The target was a bacterial ASCH domain-containing protein: MTAYWKEFQENNIEYKNTIQPQSFYFCDNKKDADECADLVVKKIKQATSPSVWWFEKNKEELPKVGDIAIVTDWNGNPKAIIRTTKVEIVKYKDITSEYAQLEGEGDKTLEYWKKVHWDYYTEEMNKFGEKPNEEMKIVCEYFETIW

The starting design was a 94-residue minibinder: RHMVLAHNLENIMSRIENVFDQMLGPGYEKYYNKFYDMMKKRFGGDELSKEDFEEILDLLLKYLDEVHKKNGDFTEEKLEKVKEVFRKVFKRYM

Predicted structure:
């Protein structure tokens, strides 16, 4: 991890004084985490979609343009560095097929996007006795793979 | 889908090592290594709680005071700057 960040800094001098950012993987299982990391490396996955509800429950600040993160596989091996390029709050019912394409998961259709995200929000919200709805606010977090 | 922040000892220790290296320099690697050994003995679980991260930060800030008193070749202003960076680093884990 530290060696990976140093290699990036050596090739990207604007980050030479930036402290090593947080690392994370996608999803909740090895298969999906490794697949999502590969999609990020290939620049196919260019967005992620947490709910505003999640940030509120966890008392976390929304992402900001310019935020840096290290993407890992399931085992914690660094795969890519991403930079947040845009943050939009959009109602679930207003998510577009263009956005689903940018998030790049599955067949990249809006139908696929809505199914997997509804199931995901349902699972996380049910732990608190709550349910998703079409009016709920989604954080559309856009990013680019920079390494 | 959703990004999952890795909440384990090795993840946070990697970031602590980077701060020691970038802000204090190579002469402080031995102090990082000692702190790492202390944390590994104390926090052996696969996943750390928010309370565990709070405790690690508290221990780290106290340890930096000890390192500064013993070695003293960086200023009190630098010490406070390093502490503030660590508070920022830990914020999302807590």
């Amino acid at each position: 991890m530290t060696a990976y960040w140093k290699e990036f800094q050596e090739n990207n001098i604007e980050y030479k004084n930036t402290i090593q950012p947080q690392s994370f993987y996608f999803c909740d299982n090895k298969k999906d985490a490794d697949e999502c990391a590969d999609l990020v490396v290939k620049k196919i996955k260019q967005a992620t979609s947490p709910s505003v509800w999640w940030f509120e429950k966890n008392k976390e600040e929304l992402p900001k343009v310019g935020d840096i993160a290290i993407v890992t596989d399931w085992n914690g091996n660094p795969k890519a560095i991403i930079r947040t390029t845009k943050v939009e709050i959009v109602k679930y019912k207003d998510i577009t097929s263009e956005y689903a394409q940018l998030e790049g998961e599955g067949d990249k259709t809006l139908e696929y996007w809505k199914k997997v995200h509804w199931d995901y929000y349902t699972e996380e919200m049910n732990k608190f006795g709550e349910k998703p709805n079409e009016e709920m606010k989604i954080v559309c977090e856009y990013f680019e793979t920079i390494w | 889908r959703h990004m999952v922040l890795a909440h384990n000892l090795e993840n946070i220790m990697s970031r602590i090592e980077n701060v020691f290296d970038q802000m204090l320099g190579p002469g402080y690697e031995k102090y990082y290594n000692k702190f790492y050994d202390m944390m590994k003995k104390r926090f052996g679980g696969d996943e750390l709680s928010k309370e565990d991260f709070e405790e690690i930060l508290d221990l780290l800030l106290k340890y930096l005071d000890e390192v500064h008193k013993k070695n003293g070749d960086f200023t009190e202003e630098k010490l406070e700057k390093v502490k503030e960076v660590f508070r920022k680093v830990f914020k999302r884990y807590m």

The site had three parts. The binder's N-terminus sat against target T48, E103 and E105, and the residues just after it paired with the target strand around F24, Y25 and F26. The binder's first helix lay along the target loop from T18 to Q22, and its last helix reached target E60 and E61. All structures and effects described here came from computation, not from experiment. Each variant was made from, and compared with, the best design so far, called the parent sequence.

## Variant 1: N18→H

Binder N18, in the first helix, rested against target Q20 and hydrogen-bonded to its backbone. With histidine there, computed binding went down sharply, and the binder could no longer be placed reliably. The larger, rigid ring may not have fitted so close to the target loop.

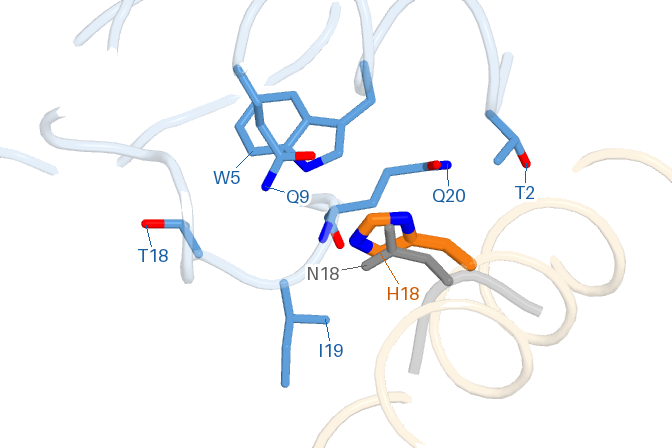
N18→H near target T18, I19 and Q20, with the old side chain in gray, the new one in orange and target residues in blue. Throughout, dashed lines are the polar contacts of just the one model drawn; the text counts only contacts that most of the models share.

## Variant 2: R92→Q

In the last helix, binder R92 formed a salt bridge with target E60 and a hydrogen bond with target Q22. Predicted affinity was about the same with glutamine, and the change was not kept. Q92 still touched target Q22 but made neither polar interaction, which suggested that these added little, as is common for charged contacts near solvent.

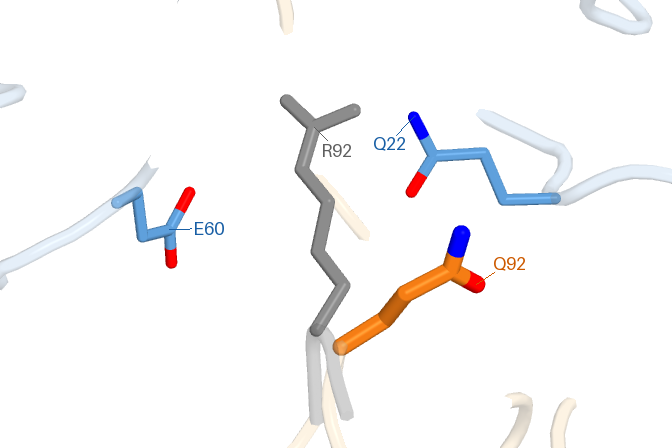
R92→Q beside target Q22 and E60.

## Variant 3: R1→K/S14→H

Binder R1 formed salt bridges with target D32 and E105, while its backbone bonded to T48, E103 and E105. Binder S14, in the first helix, touched target M1 and hydrogen-bonded to Q20. The pair of changes was computed to be strongly unfavorable and left no dependable binding mode. Lysine kept the charge but not arginine's hydrogen-bonding geometry, and histidine added bulk, so either could have been responsible.

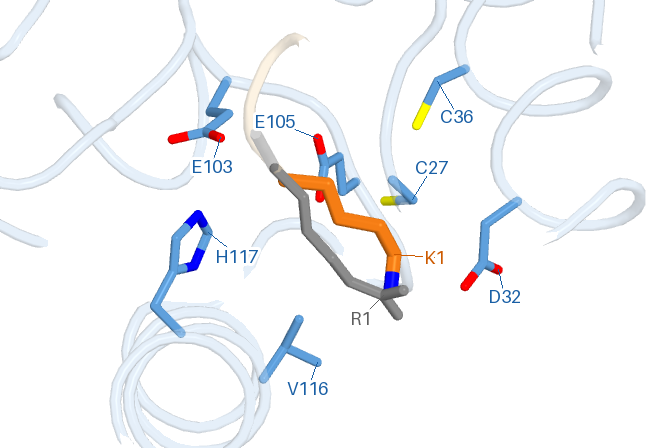
R1→K among target C27, D32, E103, E105 and H117.

## Variant 4: R15→K/D21→Y

Both positions lay in the binder's first helix. R15 hydrogen-bonded to the backbone of target Q20 and lay against target P21 and Q22, whereas D21 only grazed target K6. Predicted affinity decreased, and the binder's position became uncertain. Losing the well-engaged arginine seemed the likelier cause, although the tyrosine could not be excluded.

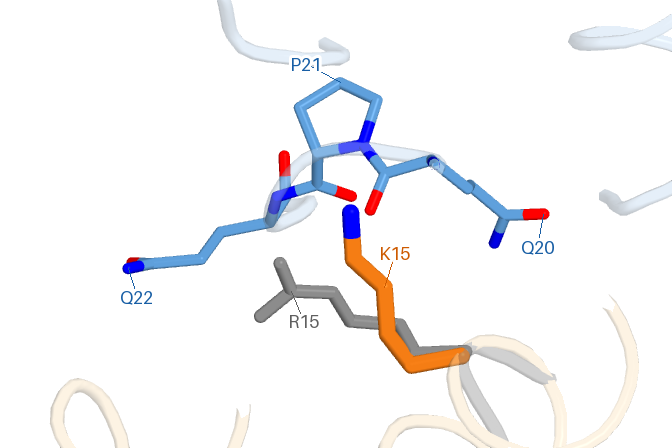
R15→K, with the variant superimposed on the parent's pose, near target Q20, P21 and Q22.

## Variant 5: R1→Q/R15→K

This variant replaced the binder arginine facing target D32 and E105, together with the one lying along target Q20 to Q22. The modelled interface deteriorated greatly, and no trustworthy contacts could be read from it. R15→K had now appeared in two unfavorable variants, but never alone, so its share of the loss remained unknown.

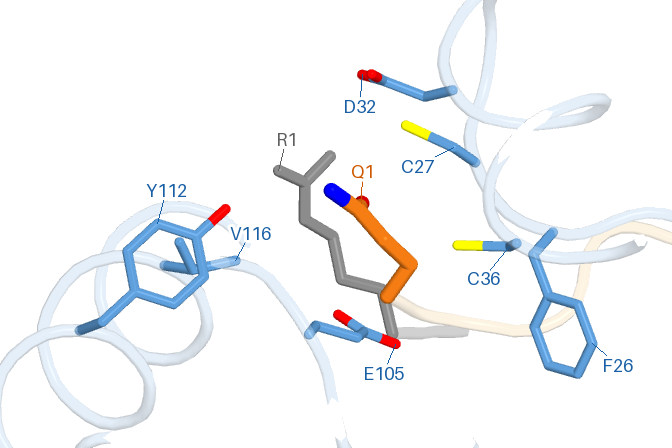
R1→Q near target F26, C27, D32 and E105.

## Variant 6: R15→E

Here only binder R15 changed, putting an acid where arginine had bonded to the backbone of target Q20. Computed binding went down steeply, with no well-defined complex. Glutamate is shorter and cannot donate a hydrogen bond to a backbone carbonyl, which probably made it a poor partner for this loop.

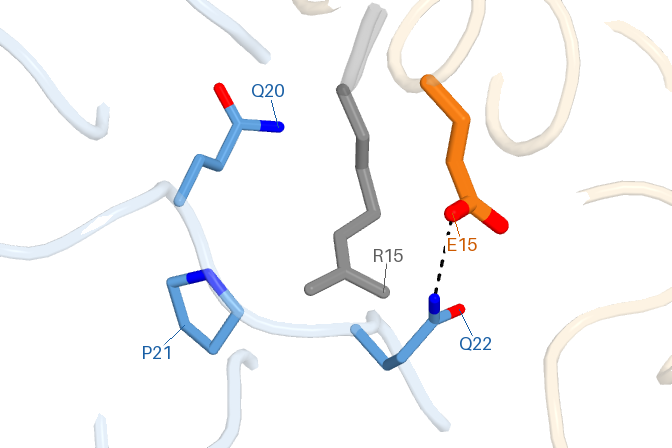
R15→E facing target Q20, P21 and Q22.

## Variant 7: R1→S

Besides its salt bridges to target D32 and E105, the long side chain of binder R1 lay against target C27 and H117. With serine in its place, predicted affinity increased, and this variant became the parent sequence.

S1 touched target F26 and hydrogen-bonded to K45, T48, E103 and E105. Its backbone kept the earlier bonds and added others to target S49 and H117. Binder H2 lost target W54 but gained packing against C27, and binder L5 and R92 both reached target F24. A small hydroxyl side chain probably let the N-terminus settle more closely into this polar pocket, outweighing the lost salt bridges.

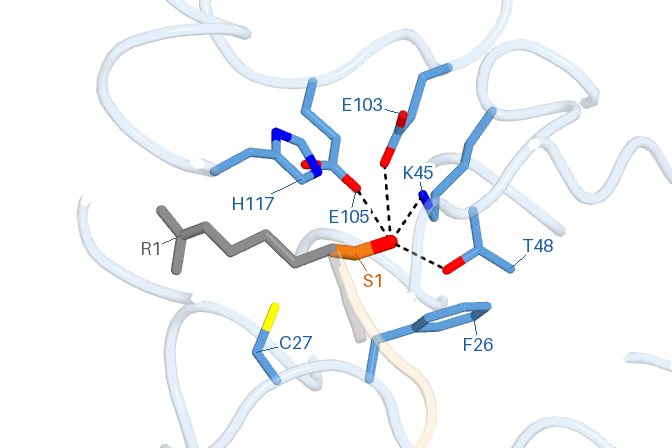
R1→S surrounded by target F26, K45, T48, E103, E105 and H117.

## Variant 8: D21→E

In the new parent sequence, binder D21 formed a salt bridge with target K6. Lengthening it to glutamate left computed binding essentially unchanged, and the variant was set aside. E21 kept the salt bridge, with small contact shifts elsewhere, so the flexible lysine apparently accommodated either acid.

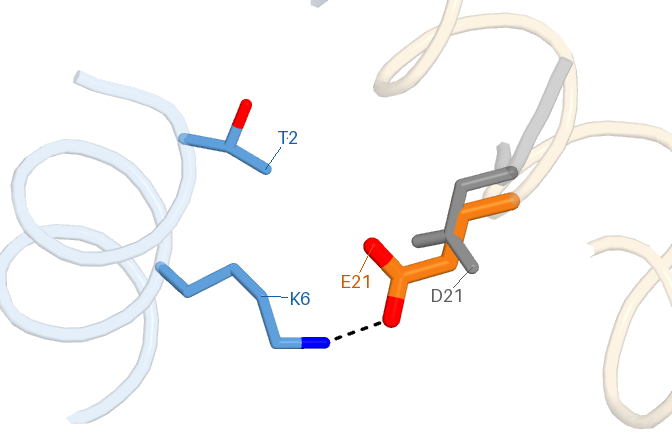
D21→E near target T2 and K6.

## Variant 9: S14→T/R92→K

Binder S14 contacted target M1, T2 and Q20, while binder R92 leaned on target Q22 and F24 and paired with E60. Predicted affinity decreased markedly, and the binder had no reliable placement. Since glutamine had been tolerated at position 92, suspicion fell on threonine, whose branched side chain may have crowded the site or strained the helix. Neither change was tested alone.

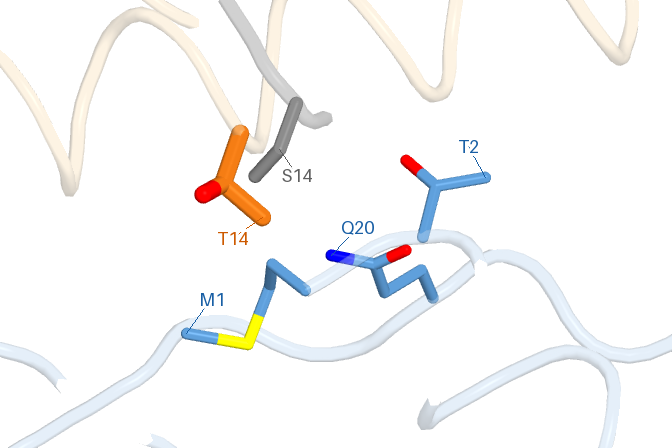
S14→T beside target M1, T2 and Q20.

## Variant 10: V19→L/R92→V

Binder V19, in the first helix, made a hydrophobic contact with target I19, and binder R92 supplied the salt bridge to target E60. The changes were computed to be roughly neutral and were not carried forward. L19 still met target I19, while V92 kept only target Q22. Among other shifts, binder N18 traded target Q20 for T2. Once again, the E60 salt bridge appeared dispensable.

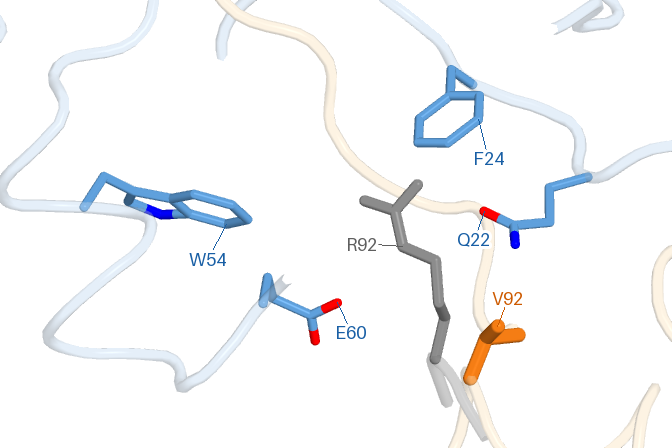
R92→V near target Q22, F24, W54 and E60.

## Variant 11: N11→Y

Binder N11, early in the first helix, hydrogen-bonded to target S23. On its replacement by tyrosine, the modelled interface deteriorated. Y11 touched target M1, S23 and G76 and bonded to the G76 backbone, but the hydrogen bond to S23 disappeared, as did one between binder S14 and target T2. The ring may have nudged the helix aside, so that touching more of the target did not mean fitting it better.

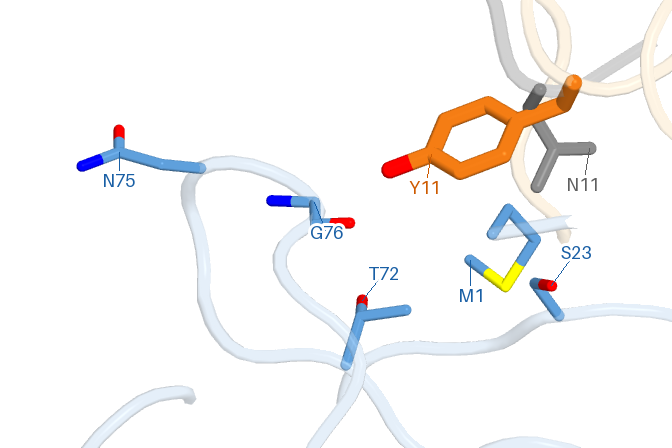
N11→Y among target M1, S23, N75 and G76.

## Variant 12: N18→S/D21→E

Binder N18 lay against target Q20 and bonded to its backbone, and binder D21 paired with target K6. Computed binding went up, and both changes joined R1→S in the parent sequence.

S18 and E21 preserved those same interactions. Binder A6 gained contact with target S23, and binder Q22 came against target N17, while hydrogen bonds to target T2, Q9 and T18 were lost. Because D21→E alone had been neutral, the gain probably came from N18→S or from the combination. The contacts did not clearly explain it, but a tight space at position 18 would fit both this result and the one for histidine.

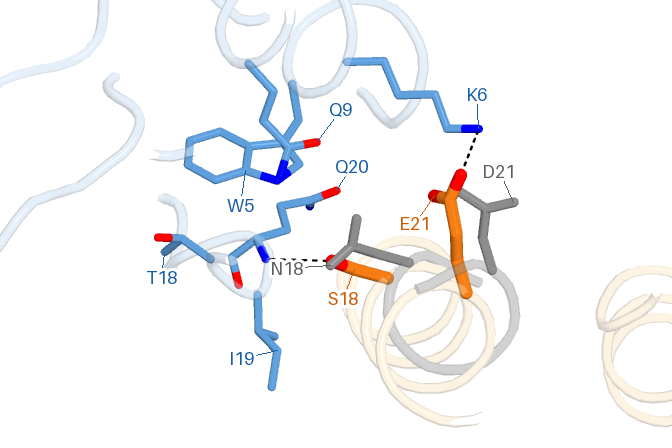
N18→S/D21→E near target K6, Q9, I19 and Q20.

## Variant 13: M38→K

Binder M38, in the second helix, had no persistent contact with the target. Predicted affinity stayed about level, and the parent sequence was retained. K38 was no more engaged, so its charge was presumably too remote to matter.

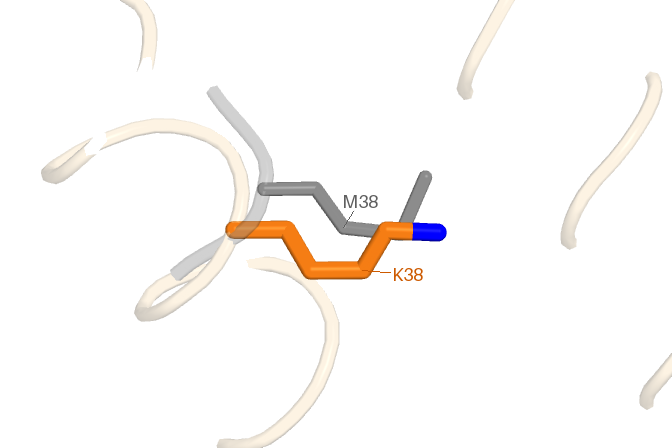
M38→K, with no target residue close enough to be drawn.

## Variant 14: R15→Y/V19→M

These binder residues sat one helical turn apart, R15 along target Q20 to Q22 and V19 against target I19. Replacing both was computed to be highly unfavorable. M19 still met I19, but Y15 only brushed the loop and lacked the bond to the Q20 backbone. Binder A6, Q22 and R92 also lost packing. This pointed to the missing arginine, in line with R15→E, though methionine may have contributed.

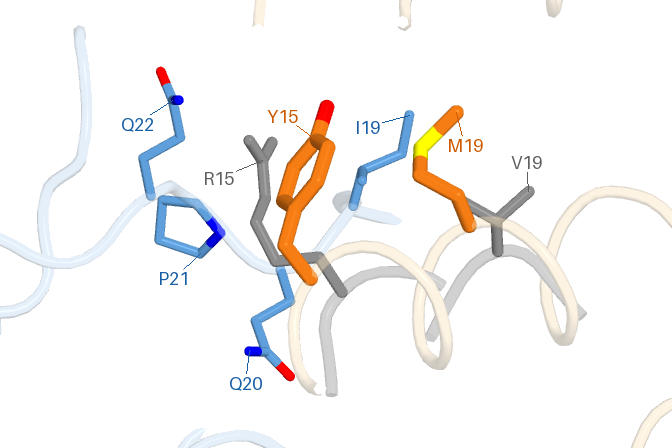
R15→Y/V19→M along target I19, Q20, P21 and Q22.

## Variant 15: K70→E

Binder K70, in the third helix, made no lasting contact with the target. Reversing its charge left the modelled interface much as it was, and the change was not adopted. E70 also stayed clear of the target, which probably explained the indifference.

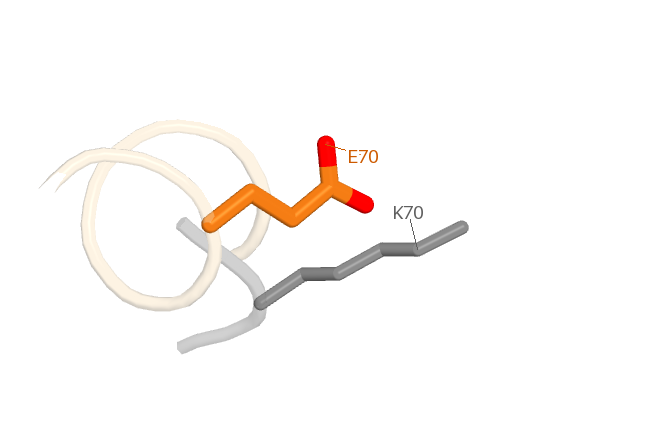
K70→E, with no target residue near enough to appear.

## What the predictions favored

The best design carried R1→S/N18→S/D21→E, and its predicted affinity was far above that of the start, with a confidently modelled interface.

Its sequence was: SHMVLAHNLENIMSRIESVFEQMLGPGYEKYYNKFYDMMKKRFGGDELSKEDFEEILDLLLKYLDEVHKKNGDFTEEKLEKVKEVFRKVFKRYM

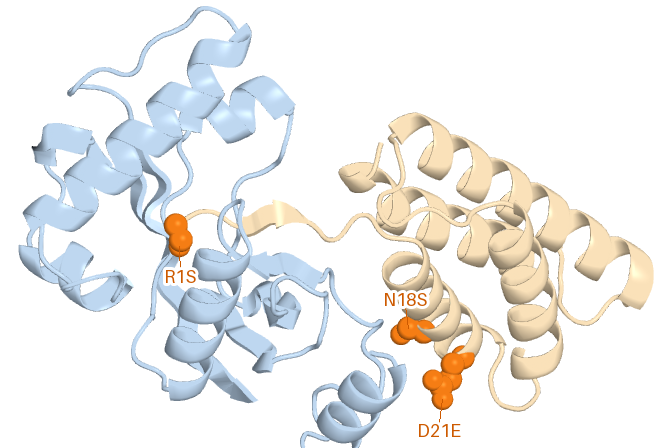
The final complex, with the target in pale blue, the binder in pale orange and the side chains that differ from the start as orange spheres.

The predictions favored a small polar residue, serine, at binder position 1, hydrogen-bonded within the pocket of target K45, T48, E103 and E105. Behind it, binder H2, V4 and A6 paired their backbones with target C27, Y25 and S23, while binder M3 and L5 covered target F24 with hydrophobic side chains. Positions 2 to 6 were never varied, so their role was inferred from the structure alone.

Along the binder's first helix, the predictions favored arginine at 15, reaching the backbone of target Q20, and compact polar residues around it: asparagine at 11 and serine at 14 and 18. A hydrophobic residue at 19 met target I19, and either acid at 21 paired with target K6. Binder position 92 tolerated the loss of its salt bridge, and the changes at 38 and 70 made little difference. The predictions argued against replacing R15, against aromatic rings at 11 or 18 and, less certainly, against enlarging S14.